Scientist: The target is phosphinothricin acetyltransferase from Lachnospiraceae: MNKCMIRRMNELDWDRVSEIYIQGLETNLSTFQTECPSYEEWNASHLEDCRLVAVIEDQVVGFAALAPTSKREVYRGVVEVSLYVDAGFKNCKIGTTLLKTLIVDSEKKGYWTLCSSIIAENVASIRVHERCGFRQVGYREKIAKDRFGRWRNTIVMEKRSNLV

The starting design is a 69-residue minibinder: MVFGDDIEFLIVVYEKDGETRGFQVLFPRGTTLEEARERIEAYLPDDPELLERAMREVKAIREERRRRQ

This is the structural model for those sequences.
């Protein structure tokens, strides 16, 4: 079995992280974004805390990160999950391993609620979140247009920490 | 596991040098506790305390599975 390890992302991982992100764009299931950001843009929009990569044989094959949900201080511990896995490594439990590691790391850093807005057709992502203890808290009908101008529904999922 | 009810799946999350780390291990049906230890130890060659914590989780998973039968 190939060893899959989860570690902190560093800036040198960006080339592989951006490649994986672009794969996600191309699925039209992972994000409403239409372009991959520069590292500077990505770095500014994501928390410094809880940046994780999955590595197999020195290759980054997935990543997870958190973004704020609000500028209001009372919601500083409510954060949004980004979770991406290299298409060649699907069905290898990389997403579940990343997300379970992210949950533990986020609790250590004082975050108390993880949120994900998942395009409803992304059944694989919904299953990974459910496996990791997220609950569906809402369904948002025709909430945003995708890159083809089509209205898409999302499922909102949350996990409340029992430790923070 | 979606791919077979007979495969055990373990995710170990731990801390090294102040950083959160993780790994995954799959145990095909019939994997003994000794074989499971060897597979986990390959990820953790220098951390016997964490190895024993991981082995306790393997045993707990197996016990829960027996109770569901």
């Amino acid at each position: 079995m190939n060893k899959c390890m989860i570690r902190r992302m560093n800036e040198l991982d960006w080339d592989r992280v951006s490649e994986i992100y672009i794969q996600g764009l191309e699925t039209n299931l992972s994000t409403f974004q239409t372009e991959c950001p520069s590292y500077e843009e990505w770095n500014a929009s994501h928390l410094e805390d809880c940046r994780l990569v999955a590595v197999i044989e020195d290759q980054v094959v997935g990543f997870a990160a958190l973004a704020p949900t609000s500028k209001r201080e009372v919601y500083r511990g409510v954060v949004e999950v980004s979770l991406y896995v290299d298409a060649g490594f699907k069905n290898c439990k990389i997403g579940t391993t990343l997300l379970k590691t992210l949950i533990v790391d986020s609790e250590k850093k004082g975050y108390w609620t993880l949120c994900s807005s998942i395009i409803a057709e992304n059944v694989a992502s919904i299953r990974v979140h459910e496996r990791c203890g997220f609950r569906q808290v809402g369904y948002r009908e025709k909430i945003a247009k995708d890159r083809f101008g089509r209205w898409r529904n999302t499922i909102v999922m949350e996990k409340r920490s029992n430790l923070v | 596991m979606v791919f077979g009810d007979d495969i055990e799946f373990l995710i170990v999350v731990y801390e090294k040098d102040g950083e959160t780390r993780g790994f995954q291990v799959l145990f095909p049906r019939g994997t003994t506790l000794e074989e499971a230890r060897e597979r986990i130890e390959a990820y953790l060659p220098d951390d016997p305390e964490l190895l024993e914590r991981a082995m306790r989780e393997v045993k707990a998973i197996r016990e829960e599975r027996r109770r569901r039968q």

Where do they meet?

Colleague: The binder's second strand pairs with a target strand through backbone hydrogen bonds, G22 to target I6 and Q24 to target C4. Its first strand lies against the target helix carrying T97, K100 and V104. All structures and effects here are computed, not measured.

Scientist: Is it true that F3T/G22L/V25I would leave binding unaffected?

Colleague: No, predicted binding drops sharply, and no reliable complex emerges. Binder G22 sits within the strand pairing, where leucine may not fit, though the other substitutions could contribute.

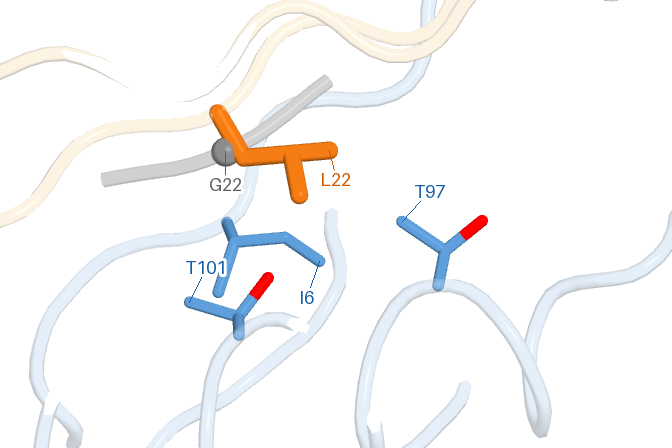
G22L near target I6, T97 and T101, with old side chains gray, new ones orange and target residues blue. In every panel, a dashed line is a polar contact in that particular model; the text goes by what most predictions agree on, which may be fewer bonds.

Scientist: Does R21Y/Q24L/V25I do anything to binding?

Colleague: Yes, it greatly strengthens predicted binding and becomes the parent sequence. L24 gives up glutamine's side-chain hydrogen bonds but keeps the backbone pairing, nestling against target C4, K93 and T97, which may favor a nonpolar group. Y21 still touches target R7, probably relieving repulsion between arginines, while I25 only grazes target N2.

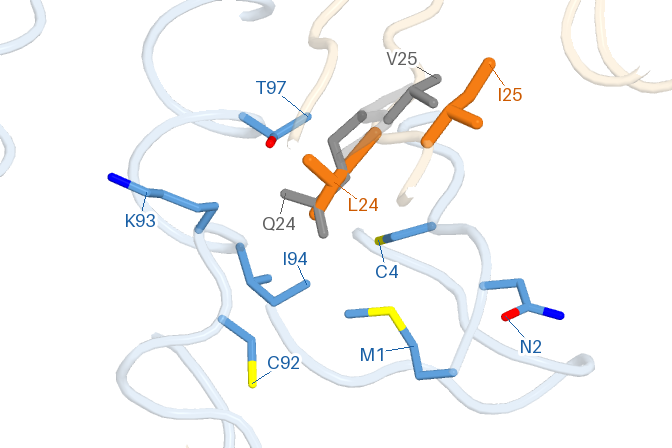
Q24L/V25I with target N2, C4, K93 and T97.

Scientist: Does F3I/L26M/Y43K reduce affinity?

Colleague: Yes, predicted affinity falls. The binder's loop loses contact with target C92, and M26 lacks leucine's backbone bond to target N2. K43 also puts a positive charge beside target K3, which may be unfavorable.

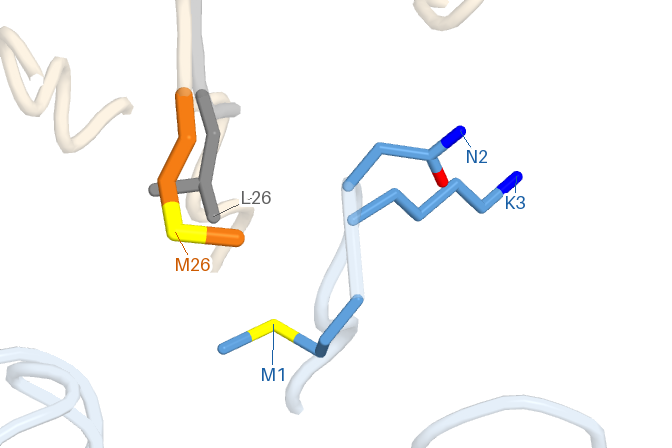
L26M beside target M1, N2 and K3.

Scientist: Would F23V/L26G/E41R leave binding unchanged?

Colleague: No, binding is predicted to rise, making this the parent sequence. V23 keeps phenylalanine's contact with target M5, which binder Y21 now also reaches, perhaps because there is more room. Binder T20 gains target V104. G26 gives up the backbone bond to target N2 and R41 makes no lasting contact, so the gain is hard to assign.

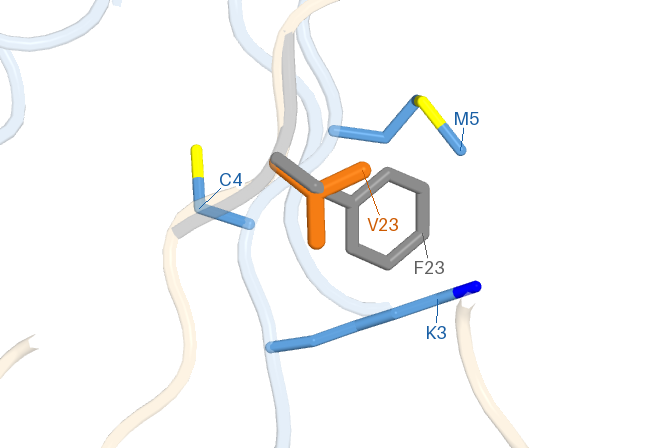
F23V beside target K3, C4 and M5.

Scientist: Does V2P/E19D/V23Y affect binding at all?

Colleague: Not really, it's predicted to be about neutral, so the parent sequence stays. P2 gains target F89 and C92, and D19 preserves the salt bridge to target R8. Y23 touches target M5 as valine does, but binder Y21 loses it. Gains and losses may cancel.

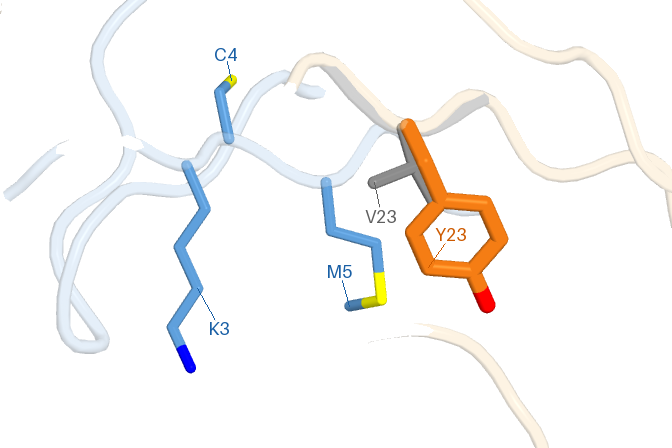
V23Y beside target K3, C4 and M5.

Scientist: Does F3M/V13I/L24I lower affinity?

Colleague: Yes, modelled affinity declines. Both isoleucines retain their predecessors' partners, but M3 loses the ring's contacts with target N91 and C92. Binder I11 also slips from target T96 and K100, suggesting a looser fit along the helix.

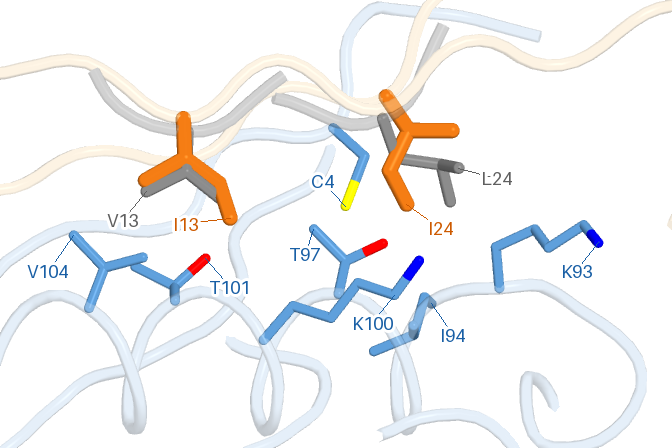
L24I/V13I with target C4, K93, T97, K100 and V104.

Scientist: Is binding indifferent to G18S/E19P/Y43E?

Colleague: No, predicted binding collapses, leaving no trustworthy pose. In the parent sequence, G18's backbone bonds to target K108, E19 pairs with target R8, and Y43 touches target K3. Proline removes a charge and may distort the strand's start, though no single cause is isolated.

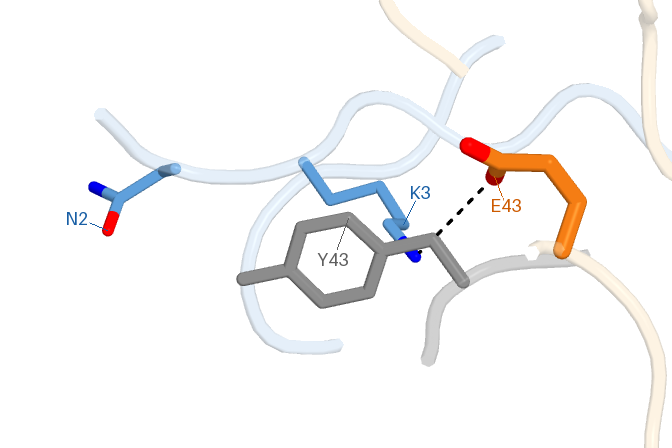
Y43E near target N2 and K3.

Scientist: Does F9A/I11M/T20S change binding?

Colleague: Yes, it weakens in the prediction. A9 still reaches target K93, but M11 loses target T96. S20 keeps the hydrogen bond to target D105 yet loses V104, presumably for want of threonine's methyl group.

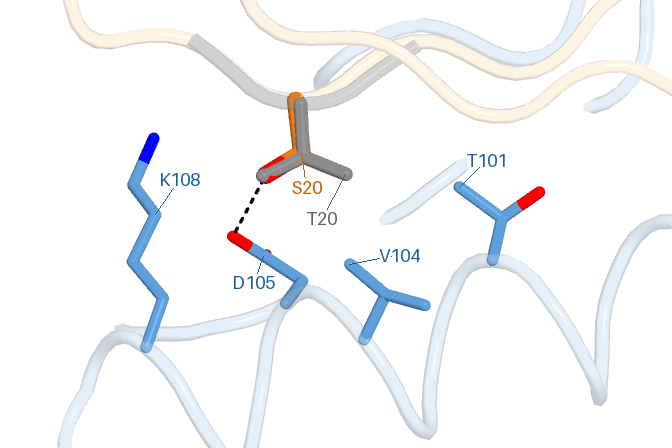
T20S with target T101, V104, D105 and K108.

Scientist: Does E19D/Y21G/L24D cost affinity?

Colleague: Yes, a great deal, by prediction. D19 retains its salt bridge, but G21 abandons target M5 and R7, and D24 keeps only its backbone bond to target C4. A carboxylate probably sits poorly where leucine was sheltered.

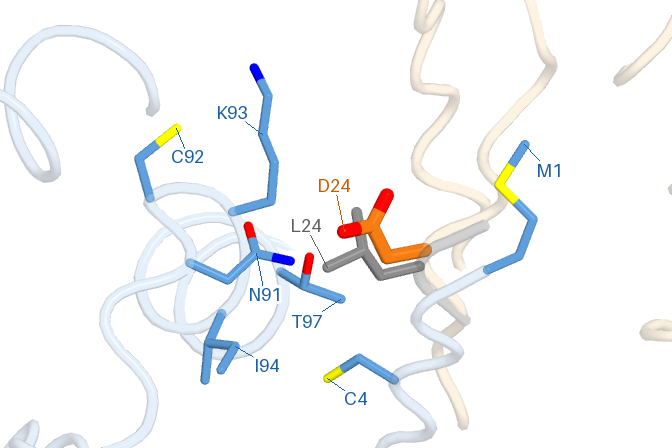
L24D among target C4, C92, K93, I94 and T97.

Scientist: Would Y14V/R39S/Y43S leave binding as it is?

Colleague: No, it's expected to drop. Binder Y14 and R39 only brush the target to begin with, but S43 merely skims target K3, where tyrosine rested. Binder Y21 also loses target M5 and R7, so these larger residues may support the interface indirectly.

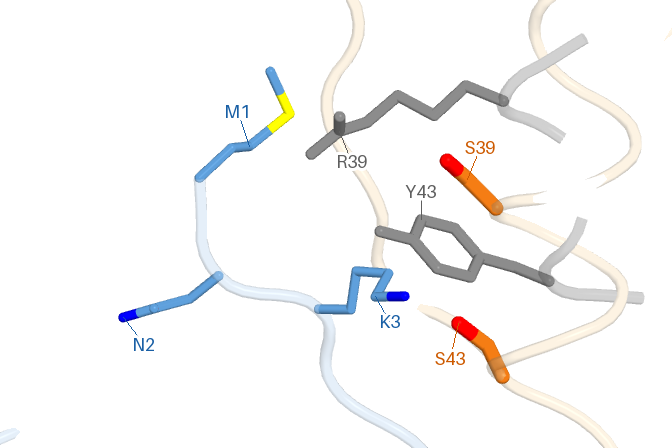
Y43S/R39S near target M1, N2 and K3.

Scientist: Does T20R/Y21V/L24W matter for binding?

Colleague: Yes, predicted binding is much weaker. R20 forms a salt bridge with target D105, but the binder shifts: W24 pairs with target N2 instead of C4, and binder V13 leaves the target helix. Tryptophan may be too bulky for the original strand alignment.

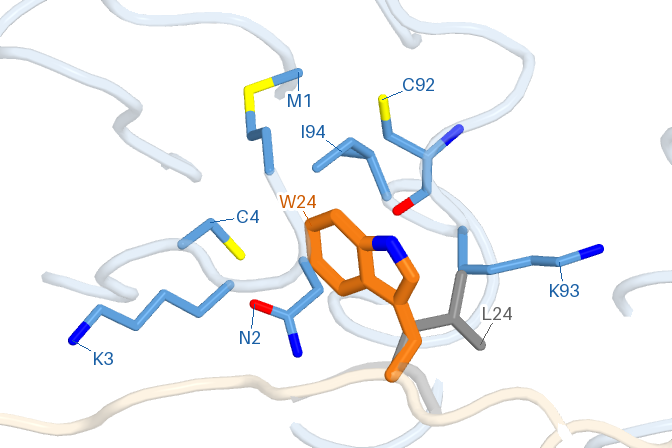
L24W with target N2, C4, C92 and K93, the old binder laid onto the new pose.

Scientist: Does F9I/V13Y/G26L reduce affinity?

Colleague: Yes, computed affinity goes down, although L26 restores the backbone bond to target N2. I9 and Y13 keep the same partners, but binder I11 loses target T96 and K100, and binder T20 loses V104. The larger Y13 may hold the helix away.

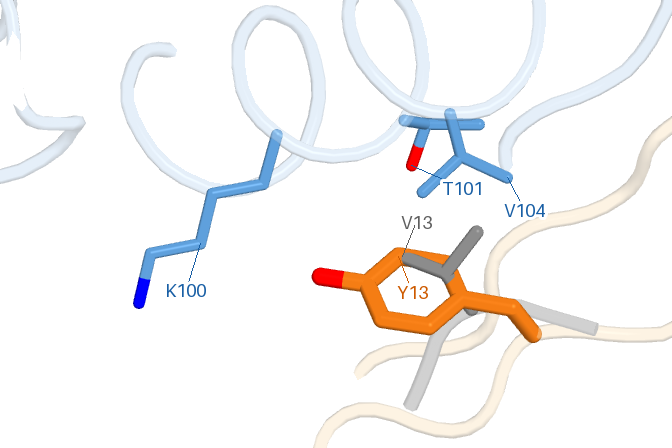
V13Y against target K100, T101 and V104.

Scientist: Is it true that E15G/G22M/V23M would make no difference?

Colleague: No, predicted binding falls steeply, with no dependable placement of the binder. G15 cannot form glutamate's salt bridge to target K108, and M22 again adds bulk at the strand pairing. Either could be responsible, as could the change from V23 beside target M5.

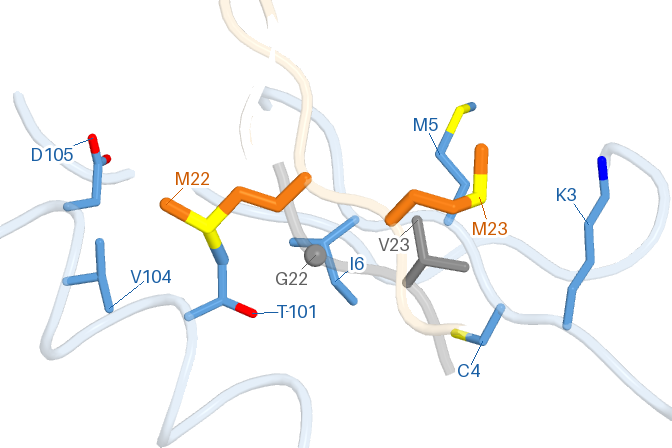
G22M/V23M with target M5, I6, T101 and V104.

Scientist: Does M1W/I11V/L24I do anything to binding?

Colleague: Yes, it weakens modelled binding. W1 trades target F89 for the target's N-terminal residues and I56, while I24 keeps leucine's partners and adds target I94. The shorter V11 holds only target T97, losing T96 and K100, which may outweigh the additions.

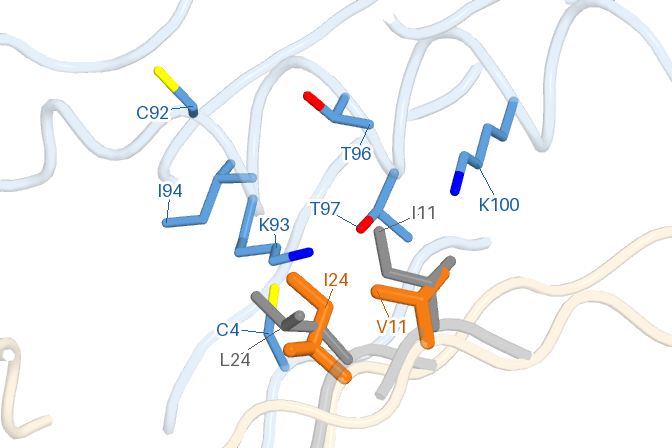
L24I/I11V with target C4, I94, T96, T97 and K100.

Scientist: Does E19R/Y21F/L24N lower affinity?

Colleague: Yes, the prediction is for lower affinity. F21 preserves tyrosine's contacts, but R19 replaces the salt bridge to target R8 with likely repulsion. N24 hydrogen-bonds to target C92 and T97, much like the original glutamine, while losing leucine's snug fit against C4 and K93.

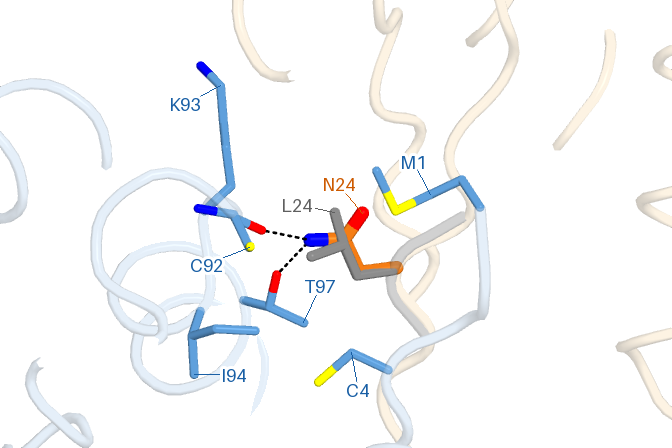
L24N among target C4, C92, K93 and T97.

Scientist: Would binding be unaffected by F3Q/I11L/I25H?

Colleague: No, it's predicted to fall. H25 reaches target K3, but Q3 loses target N91 and C92, and L11 loses target T96. Isoleucine's particular branching seems to suit this part of the helix.

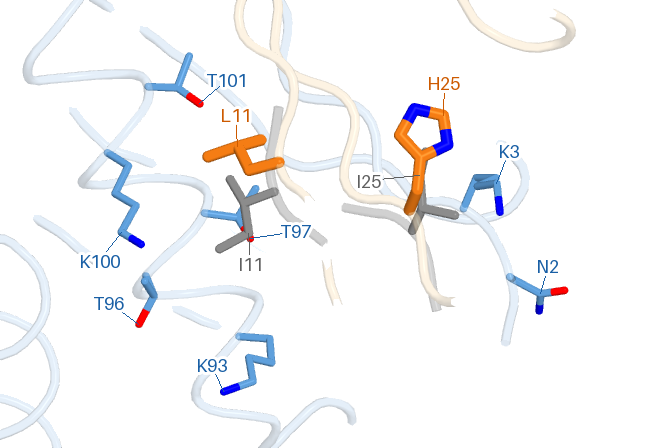
I11L/I25H with target K3, T96, T97 and K100.

Scientist: Does F9G/G22F/R39I alter binding?

Colleague: Yes, predicted binding is far weaker, and the model finds no convincing complex. G9 removes the ring that touched target K93, and binder position 39 is peripheral. Every variant replacing binder G22 behaves this way, suggesting there is no room for a large side chain, although each carries other substitutions.

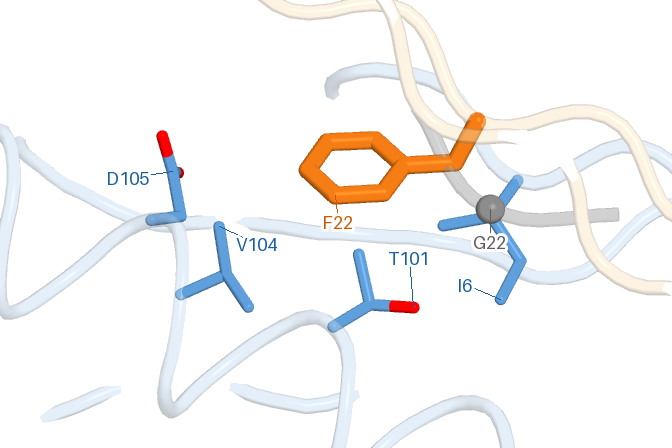
G22F near target I6, T101, V104 and D105.

Scientist: Which design comes out best overall?

Colleague: The one combining R21Y/Q24L/V25I with F23V/L26G/E41R, predicted to bind far better than the start, with a confidently modelled interface: MVFGDDIEFLIVVYEKDGETYGVLIGFPRGTTLEEARERIRAYLPDDPELLERAMREVKAIREERRRRQ

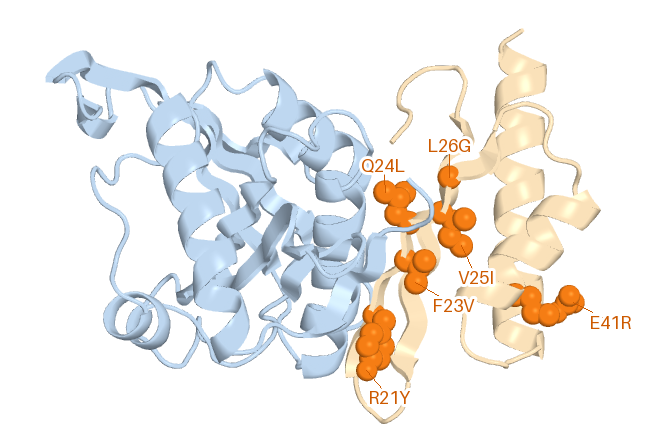
The final complex, target pale blue and binder pale orange, with side chains that differ from the start as orange spheres.

Scientist: So what does this target want from a binder?

Colleague: Since substitutions come in groups, individual preferences are inferences. The predictions favor a strand paired with target C4 and I6, with glycine at binder position 22 and leucine at 24. Beside it, they favor an aromatic residue at 21 over target M5 and R7, and a compact V23. Along the target helix, binder F9, I11, V13 and T20 supply close nonpolar contact, with T20 also bonding to target D105. At the edges, acidic residues at binder 15 and 19 meet target K108 and R8, while the rings of binder F3 and Y43 cover target C92 and K3.

They disfavor bulk at binder position 22, polar or oversized residues at 24, proline or positive charge at 19, and trimming the side chains that cover the helix. Extra contacts appear to be worth little when that central fit loosens.